# Reading a nanobody interface, one mutation at a time

A tyrosine, with its flat ring and hydrogen-bonding hydroxyl, stands out on a helical stretch of the pentatricopeptide repeat-containing protein At1g05600-like isoform X1 from Asparagus officinalis. This protein, possibly just one domain of it, is our target, and the binder is a nanobody. All structures and binding effects here are computed, not measured.

Target: MCNRGFRPTVGLYEKKIAALCDDKRVGDAVRALETEMKGRGCVPSVRVYDLIMGGFCKEGKAMRAAEMLKRMERQVGCVAKKESFEIVVNGLLGERKFVEASEVLEKMARRRYWAGGEVYSEVVRGLCCAGRRYEAVLWLEEMASQEKVPEVSAWSSLVSLVCVDHDSVQLSSCLDSVADD

Starting nanobody: EVQLVESGGGLVQPGGSLRLSCAASGRTSGISIMAWFRQAPGQEREFVAGIFWRLGITLYADSVRGRFTNSRDNSKNTLYLQMNSLRAEDTAVYYCAAAKLLFGSGPDDPSGYDYWGQGTLVTVSS

Predicted starting complex, target first:
């Protein structure tokens, strides 16, 4: 709590950090959080973390954004929002870090934060490419459970991608499940 | 809270057949996988067969492939295991397991399952 009298407010740090991130100086934004905000007893807000994570993703450093999300989760009094997770998931997907994106998406699911269908579809395809087909099936199951199933043709494509290595009975059953919409 | 109750175990001669059932009750919405594990005396639990619940994709341990058939009845939330051509090495307590989220674990890893039944004994002997 740093917003007393002549001290910089959390809002002022948010503006400073936003400006630094816009100027592609995310490292300086992290220093402002670590040495200025925390050093003056200002508890970083979710918005400060979101700005820094967004900045890392724009610089192609989505893994650093994922580390920042973990730091936010460990900070008492700071509860990551759905948007916080989405920043990191989208950044990781943009860098084709599908396994890491699925791990963040799992944290979202446990908090009952539901991603858009495109995010699930991209994770399913990425996990299949990474040889993680059974994890991809779990995401298809989650999509069906949450009624986030895409259009029939897109759904059939995803289901076919995951079922290719199952025996013919299982493949047939998998394709039959597409008709449940 | 999900509750799993197995039935159908018993004594059978080599080459015989048994059908195990596992009824799931309670807050069963969101179950993504159900599986059969077995444990012989002095051994760790081993995966037998699994089924991804909504899509019906099944998996089998190599030791039972072609002899055992996993199936489900979604309307009754019941998992079945048809066991044919039983051998002495199939003797074990058979456990039903279920998970709502099974991330980071393979379907053959018992640590990934949240709910377990009490087990049903299958004995294959002359």

Numbering runs sequentially along each chain, without an antibody scheme. The tyrosine is target Y134. Mutations are always in the binder, within its loops CDR1, CDR2 and CDR3. Each design is compared with the working design, the best so far.

## Design 1: R54K, I57T, L101E

The starting nanobody has no reliable placement, so its contacts are unknown. What follows from swapping a positive residue and shrinking an isoleucine in CDR2, while adding an acid to CDR3?

Result: The trio is predicted to impair binding. The placement stays uncertain, so contacts offer no explanation.

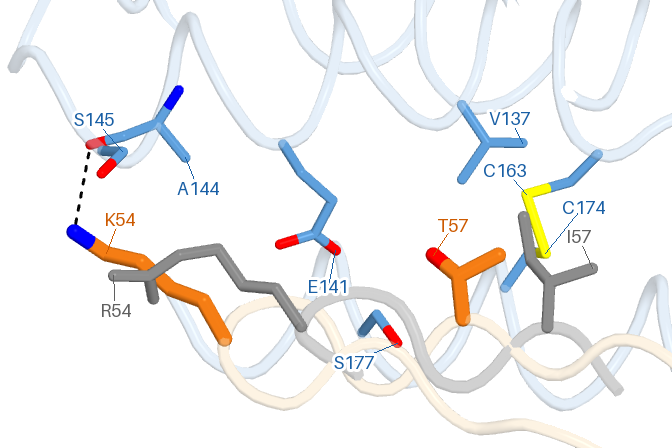
I57T and R54K near target V137, E141 and C174, with old side chains gray, new ones orange and target residues blue. Here and below, any dashes link polar atoms that lie close in one sampled model; the text goes by what most predictions agree on, which may be fewer bonds.

## Design 2: G106R

G106 in CDR3 has no side chain and no known partner. What does a long, charged arginine do here?

Result: G106R is predicted to stabilize the complex and joins the working design. A credible pose appears, with R106 lying against target Y134 and hydrogen-bonding to it. Arginine suits aromatic neighbors, which may help locate the loop.

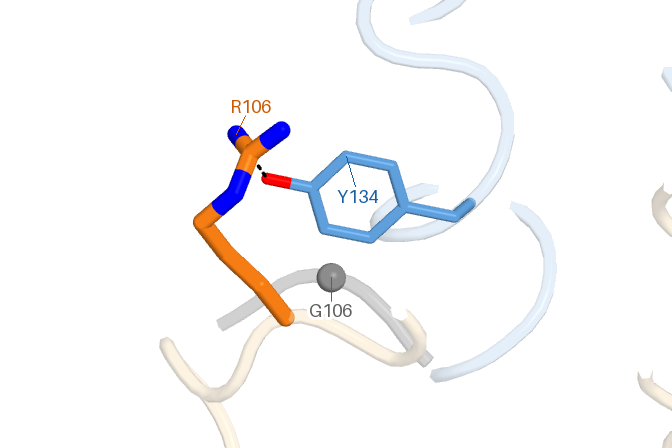
G106R beside target Y134.

## Design 3: T58D, L102R, P107L

T58 in CDR2 has no lasting partner. In CDR3, L102 grazes target L138 and P107 rests against target Y134. How do two new charges and a leucine fare?

Result: Together they are expected to hurt. D58 finds no partner, R102 still only grazes L138, and L107 loses the tyrosine, one plausible cost.

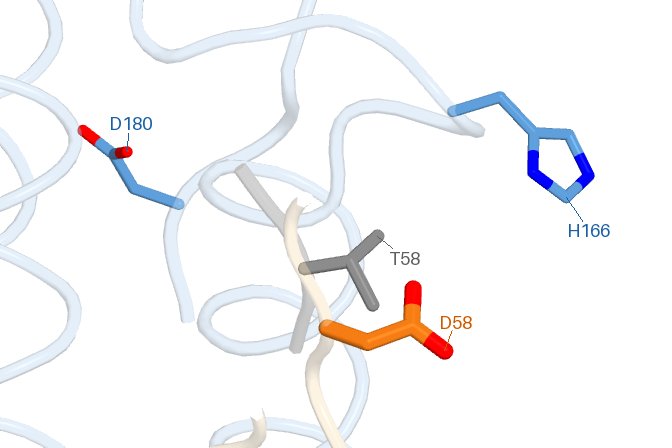
T58D near target H166 and D180.

## Design 4: S105G

S105 in CDR3 makes no consistent contact. Does removing its side chain matter?

Result: S105G is predicted to destabilize the complex. The binder moves: G105 brushes target L138, while binder L59 and F103 reach target Y134 and A109, respectively. These gains do not explain the setback.

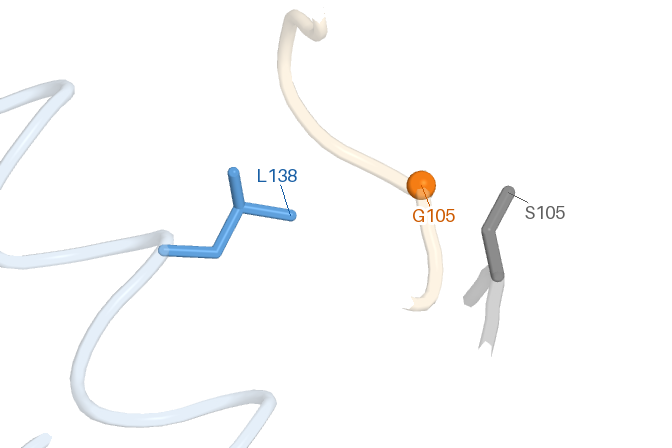
S105G near target L138.

## Design 5: G104Q

Neighboring G104 also lacks a stable partner. What happens when it becomes a polar glutamine?

Result: The prediction is impaired binding. The nanobody repositions, and Q104 gains no dependable contact. The loop may need glycine's backbone freedom here.

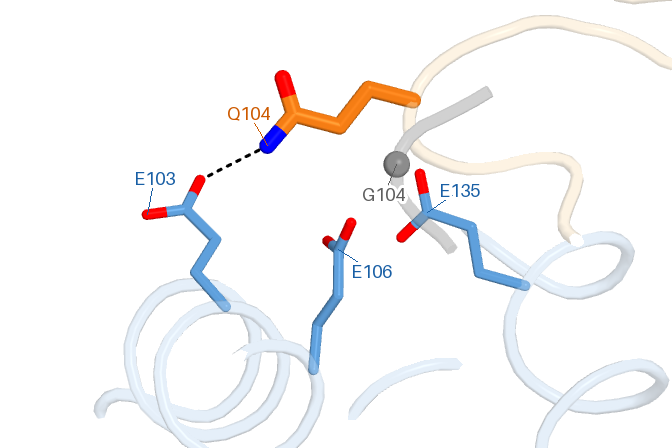
G104Q near target E103, E106 and E135.

## Design 6: R54L, F103L

R54 in CDR2 lies along target E141, A144 and S145, with a backbone hydrogen bond to E141. F103 in CDR3 meets target E106 and W139. Can leucine stand in for both?

Result: The pair is expected to hurt, and the pose becomes unreliable. Losing a positive charge beside a glutamate, or a ring beside a tryptophan, could each be responsible.

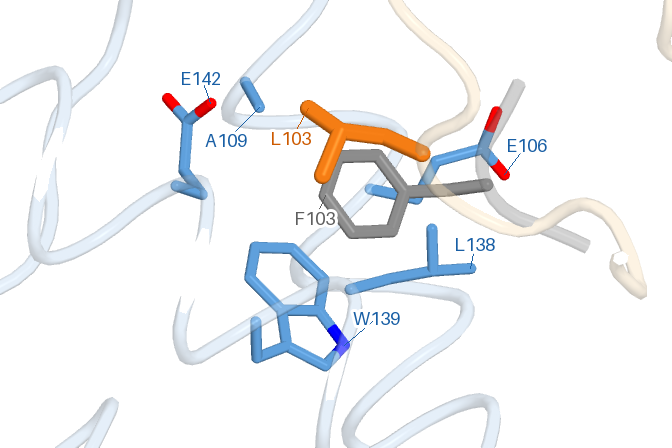
F103L among target E106, L138, W139 and E142.

## Design 7: L55V, P107M

L55 in CDR2 touches target L140, E141 and W155, with a backbone hydrogen bond to E141. P107 leans on target Y134. What do a shorter valine and a flexible methionine bring?

Result: Binding is predicted to improve greatly, and both mutations are carried forward. V55 retains L140, W155 and the hydrogen bond. M107 keeps the tyrosine contact and adds a backbone hydrogen bond to it, perhaps because methionine has the amide hydrogen that proline lacks. As the binder resettles, its S32 meets E141, R54 forms a salt bridge with E141, and L59 reaches Y134. Neither mutation can claim sole credit.

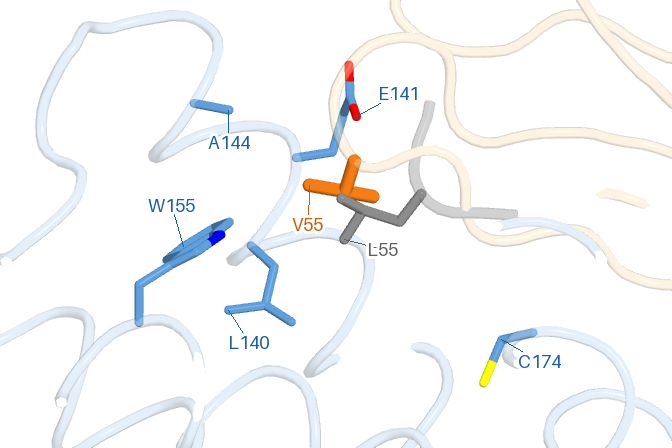
L55V beside target L140, E141 and W155.

## Design 8: V55K, S105F, M107L

V55 sits against target L140 and W155, while S105 skims target Y134 and M107 holds it. How does the site receive lysine, phenylalanine and leucine in their places?

Result: The set is predicted to destabilize the complex severely, leaving no trustworthy pose. Lysine's charge beside nonpolar residues is one suspect among three.

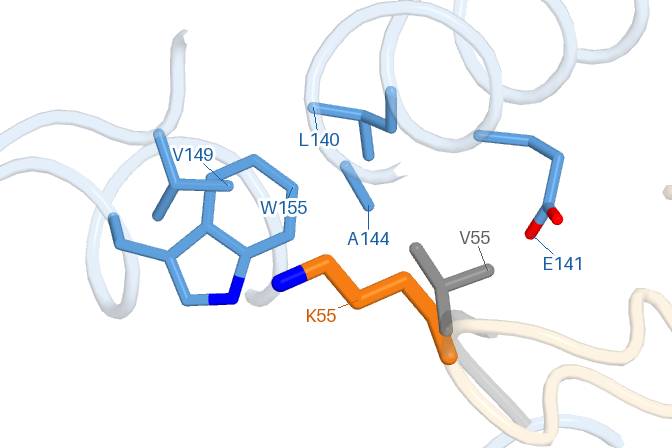
V55K, laid onto the earlier pose, near target L140 and W155.

## Design 9: S32T, F103I

S32 in CDR1 touches target E141, and F103 now spans target E106, L138, W139 and E142. What comes of branched side chains at both?

Result: These mutations are expected to hurt. In an altered pose, T32 keeps E141, but I103 loses E142. Isoleucine may cover this broad patch less fully than a ring.

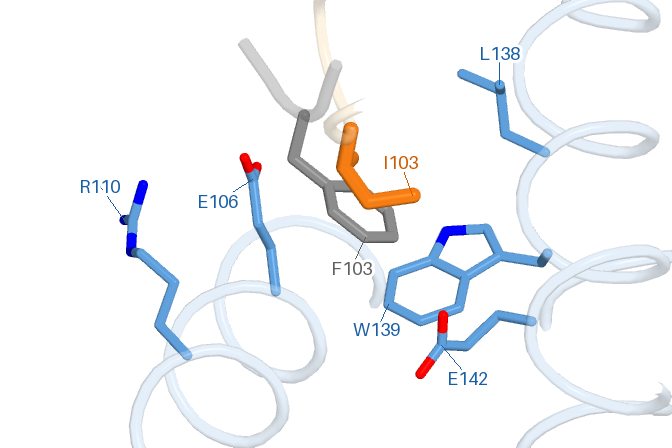
F103I among target E106, L138, W139 and E142.

## Design 10: S105G, D108S, D114A

In CDR3, S105 grazes target Y134, while D108 and D114 have no regular partners. What does trimming the serine and removing two acids do?

Result: Predicted binding is essentially unchanged, so the working design stands. G105 still grazes Y134, S108 and A114 stay unengaged, and binder F103 loses target E142. The earlier cost of S105G may be absent or offset here.

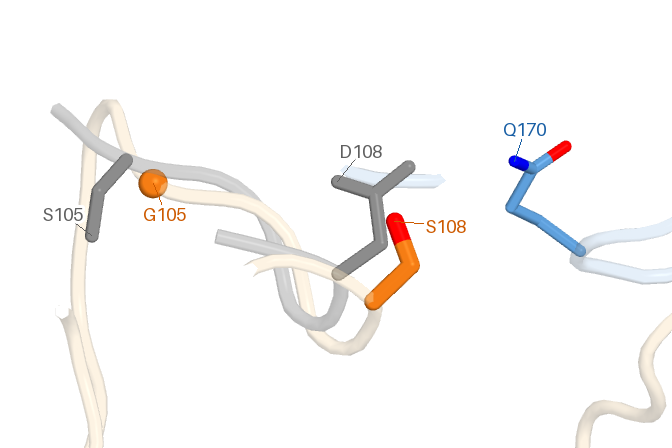
S105G and D108S, with target Q170.

## Design 11: V55L, R106G

V55 contacts target L140 and W155, and R106 now only skims target Y134. What if both return to their starting identities?

Result: The double reversion is predicted to impair binding. L55 adds contact with target E141, and G106 skims Y134. The binder shifts, its I33 gaining target L138 while I57 loses target V137 and F103 loses target E142. The longer leucine may seat CDR2 differently, though losing arginine could also matter.

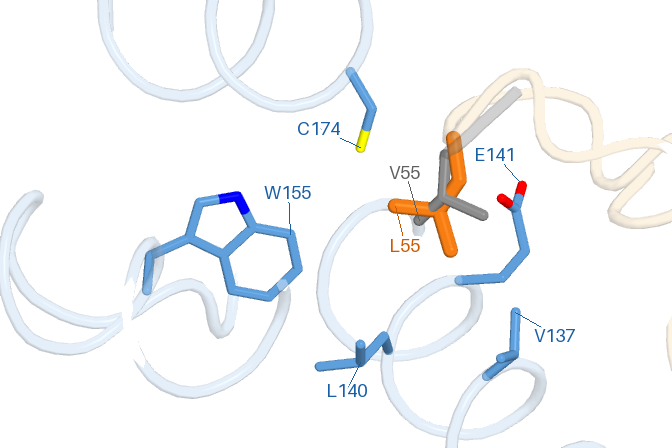
V55L near target L140, E141 and W155, with the old binder laid onto the new pose.

## Design 12: S105L

S105 has only glancing contact with target Y134. How does a larger, nonpolar side chain fare?

Result: S105L is expected to make little difference and is not kept. In a new pose, its backbone hydrogen-bonds to Y134 and binder L102 gains target L138, E141 and E142, while binder S32 leaves E141. Extra contacts need not bring a net gain.

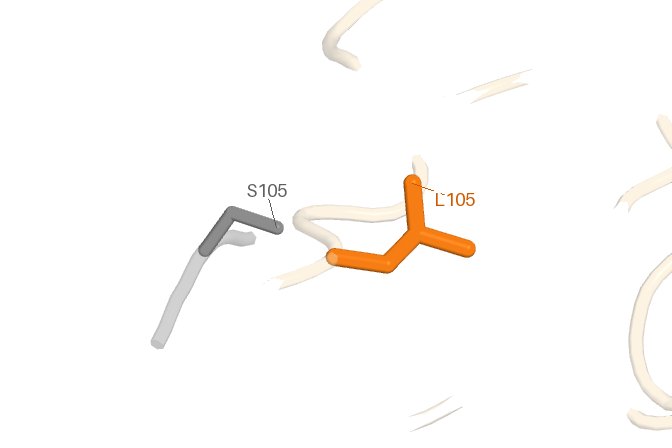
S105L, with no target residue close enough to draw.

## Design 13: L101R, D108S, G112S

In CDR3, L101 brushes target E142, while D108 and G112 have no lasting partners. What follows from an arginine and two serines?

Result: The combination is predicted to improve binding and becomes the working design. None of the new residues holds a steady contact. The binder moves, bringing L102 against target L138, E141 and E142 and taking S32 off E141. Design 12 shares that exchange, so contacts alone do not explain the gain. Added positive charge might suit this acidic surface, although removing acids brings no net gain in design 10.

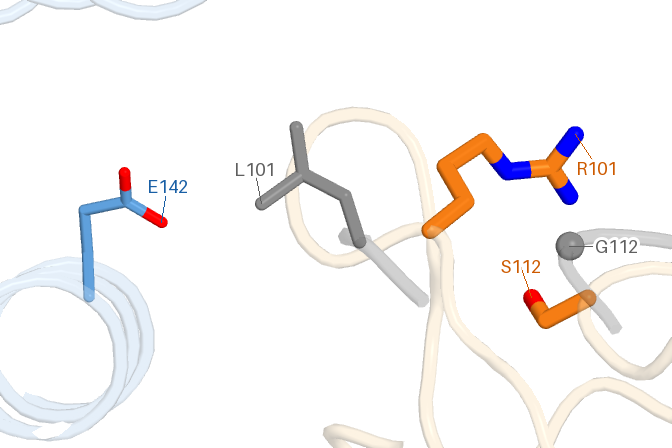
L101R and G112S, with target E142.

## Design 14: L102R, S105F, R106G

L102 now lies across target L138, E141 and E142, while S105 and R106 graze target Y134. What happens when CDR3 moves an arginine toward the glutamates and gains a ring?

Result: A large destabilization of the complex is predicted, with no dependable pose. Disturbing L102's fit is a possible cause, but the mutations cannot be separated.

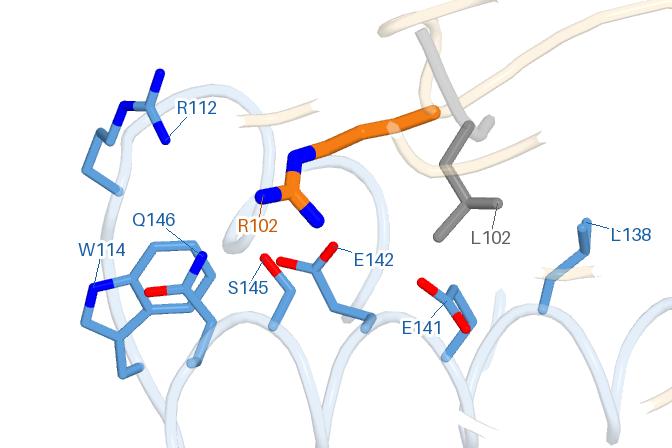
L102R, laid onto the earlier pose, near target L138, E141 and E142.

## Design 15: V55S, R101L, L102R

V55 nestles against target L140 and W155, R101 is unengaged, and L102 covers target L138 and both neighboring glutamates. How does a serine fare alongside a swap of arginine and leucine?

Result: This is expected to hurt badly. S55 adds a hydrogen bond to target E141 but loses L140 and W155. L101 reaches L138, which R102 only brushes. In the shifted pose, binder I57 gains target V159 and R54 loses its salt bridge. The new contacts apparently cannot replace the old.

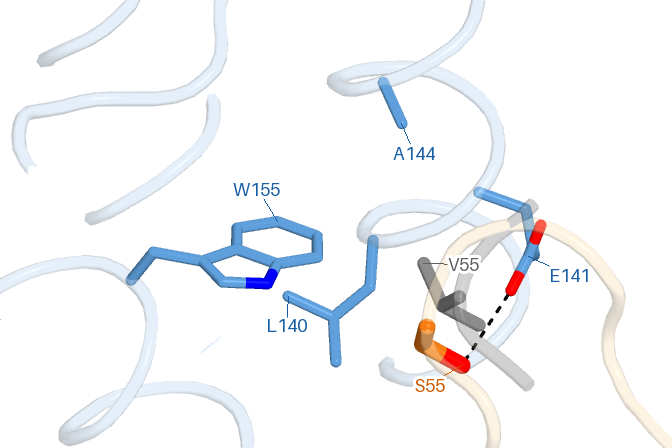
V55S beside target L140, E141 and W155.

## Design 16: L102F

L102 touches target L138, E141 and E142. What if it stays nonpolar but becomes aromatic?

Result: L102F alone is predicted to impair binding sharply. F102 contacts target Y134 and L138 but leaves both glutamates, and binder F103 loses L138. Shape seems to matter as well as hydrophobicity.

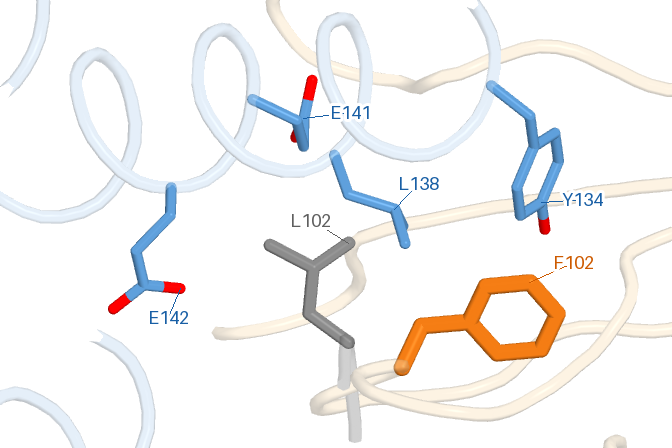
L102F among target Y134, L138, E141 and E142.

## Design 17: F52H, F103V

F52 in CDR2 covers target Y134, V137, L138 and E141, while F103 covers target E106, L138, W139 and E142. Can a polar ring and a small valine fill these roles?

Result: The pair is predicted to destabilize the complex greatly, and the placement becomes uncertain. Both mutations remove nonpolar surface, probably weakening the fit around L138.

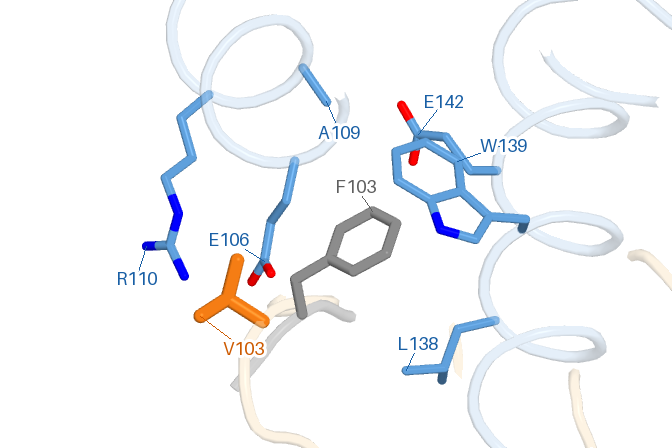
F103V, laid onto the earlier pose, near target E106, L138 and W139.

## Design 18: L102R, M107L, S108D

L102 spans target L138, E141 and E142, M107 holds target Y134, and S108 has no partner. What do arginine, leucine and a restored acid do to CDR3?

Result: They are expected to hurt substantially. R102 trades its packing for a salt bridge with E142. L107 keeps only the backbone hydrogen bond to Y134, and D108 stays unengaged. With the binder displaced, its S105 backbone bonds to Y134, but R54 loses its salt bridge and F103 loses L138. The new polar bonds seem poor compensation.

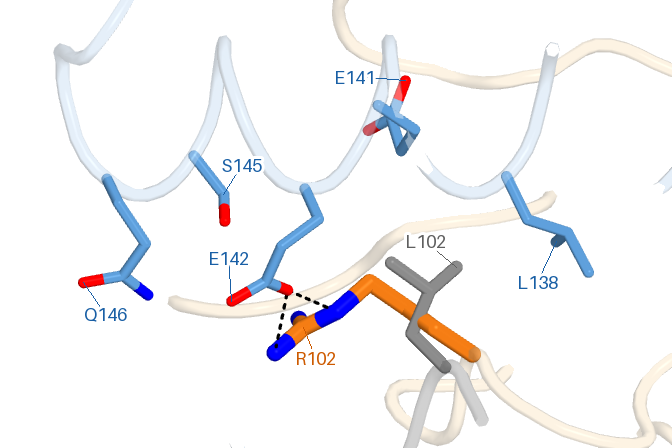
L102R near target L138, E141 and E142.

## What the predictions favor

Design 13 is the best overall, carrying L55V, L101R, G106R, P107M, D108S and G112S. It has a confidently modelled interface and is predicted to bind far better than the start.

Final nanobody: EVQLVESGGGLVQPGGSLRLSCAASGRTSGISIMAWFRQAPGQEREFVAGIFWRVGITLYADSVRGRFTNSRDNSKNTLYLQMNSLRAEDTAVYYCAAAKRLFGSRMSDPSSYDYWGQGTLVTVSS

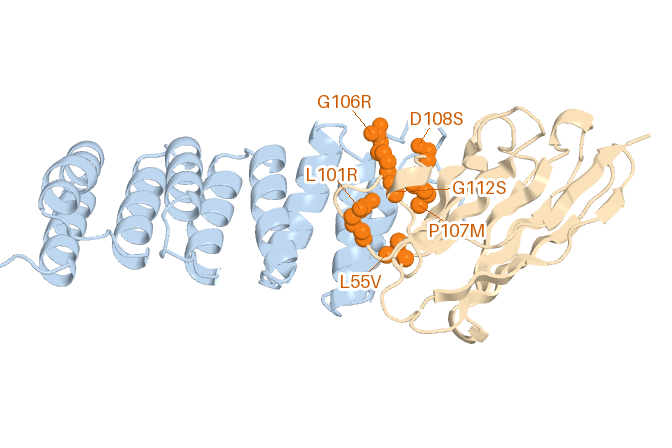
The final complex, with the target pale blue, the binder pale orange and side chains that differ from the start as orange spheres.

In CDR2, the predictions favor aromatic F52 over target Y134, V137, L138 and E141, positive R54 paired with E141, and compact, nonpolar V55 against target L140 and W155. The backbones of R54 and V55 both hydrogen-bond to E141. Nonpolar I57 covers target V137, C163, C174 and L175, while L59 meets Y134 and L175.

In CDR3, they favor leucine at 102 across target L138, E141 and E142, phenylalanine at 103 beside target W139, and methionine at 107 for both packing and a backbone bond to Y134. Glycine is preferred to glutamine at 104, and arginine helps at 106 in the starting background.

The clearest thing to avoid is phenylalanine at 102. Arginine at 102, polar residues at 52 or 55, smaller side chains at 103 and leucine at 107 also accompany predicted losses, though always alongside other mutations. Despite its glutamates, this target appears to favor well-fitted nonpolar side chains, supported by a few precise polar bonds.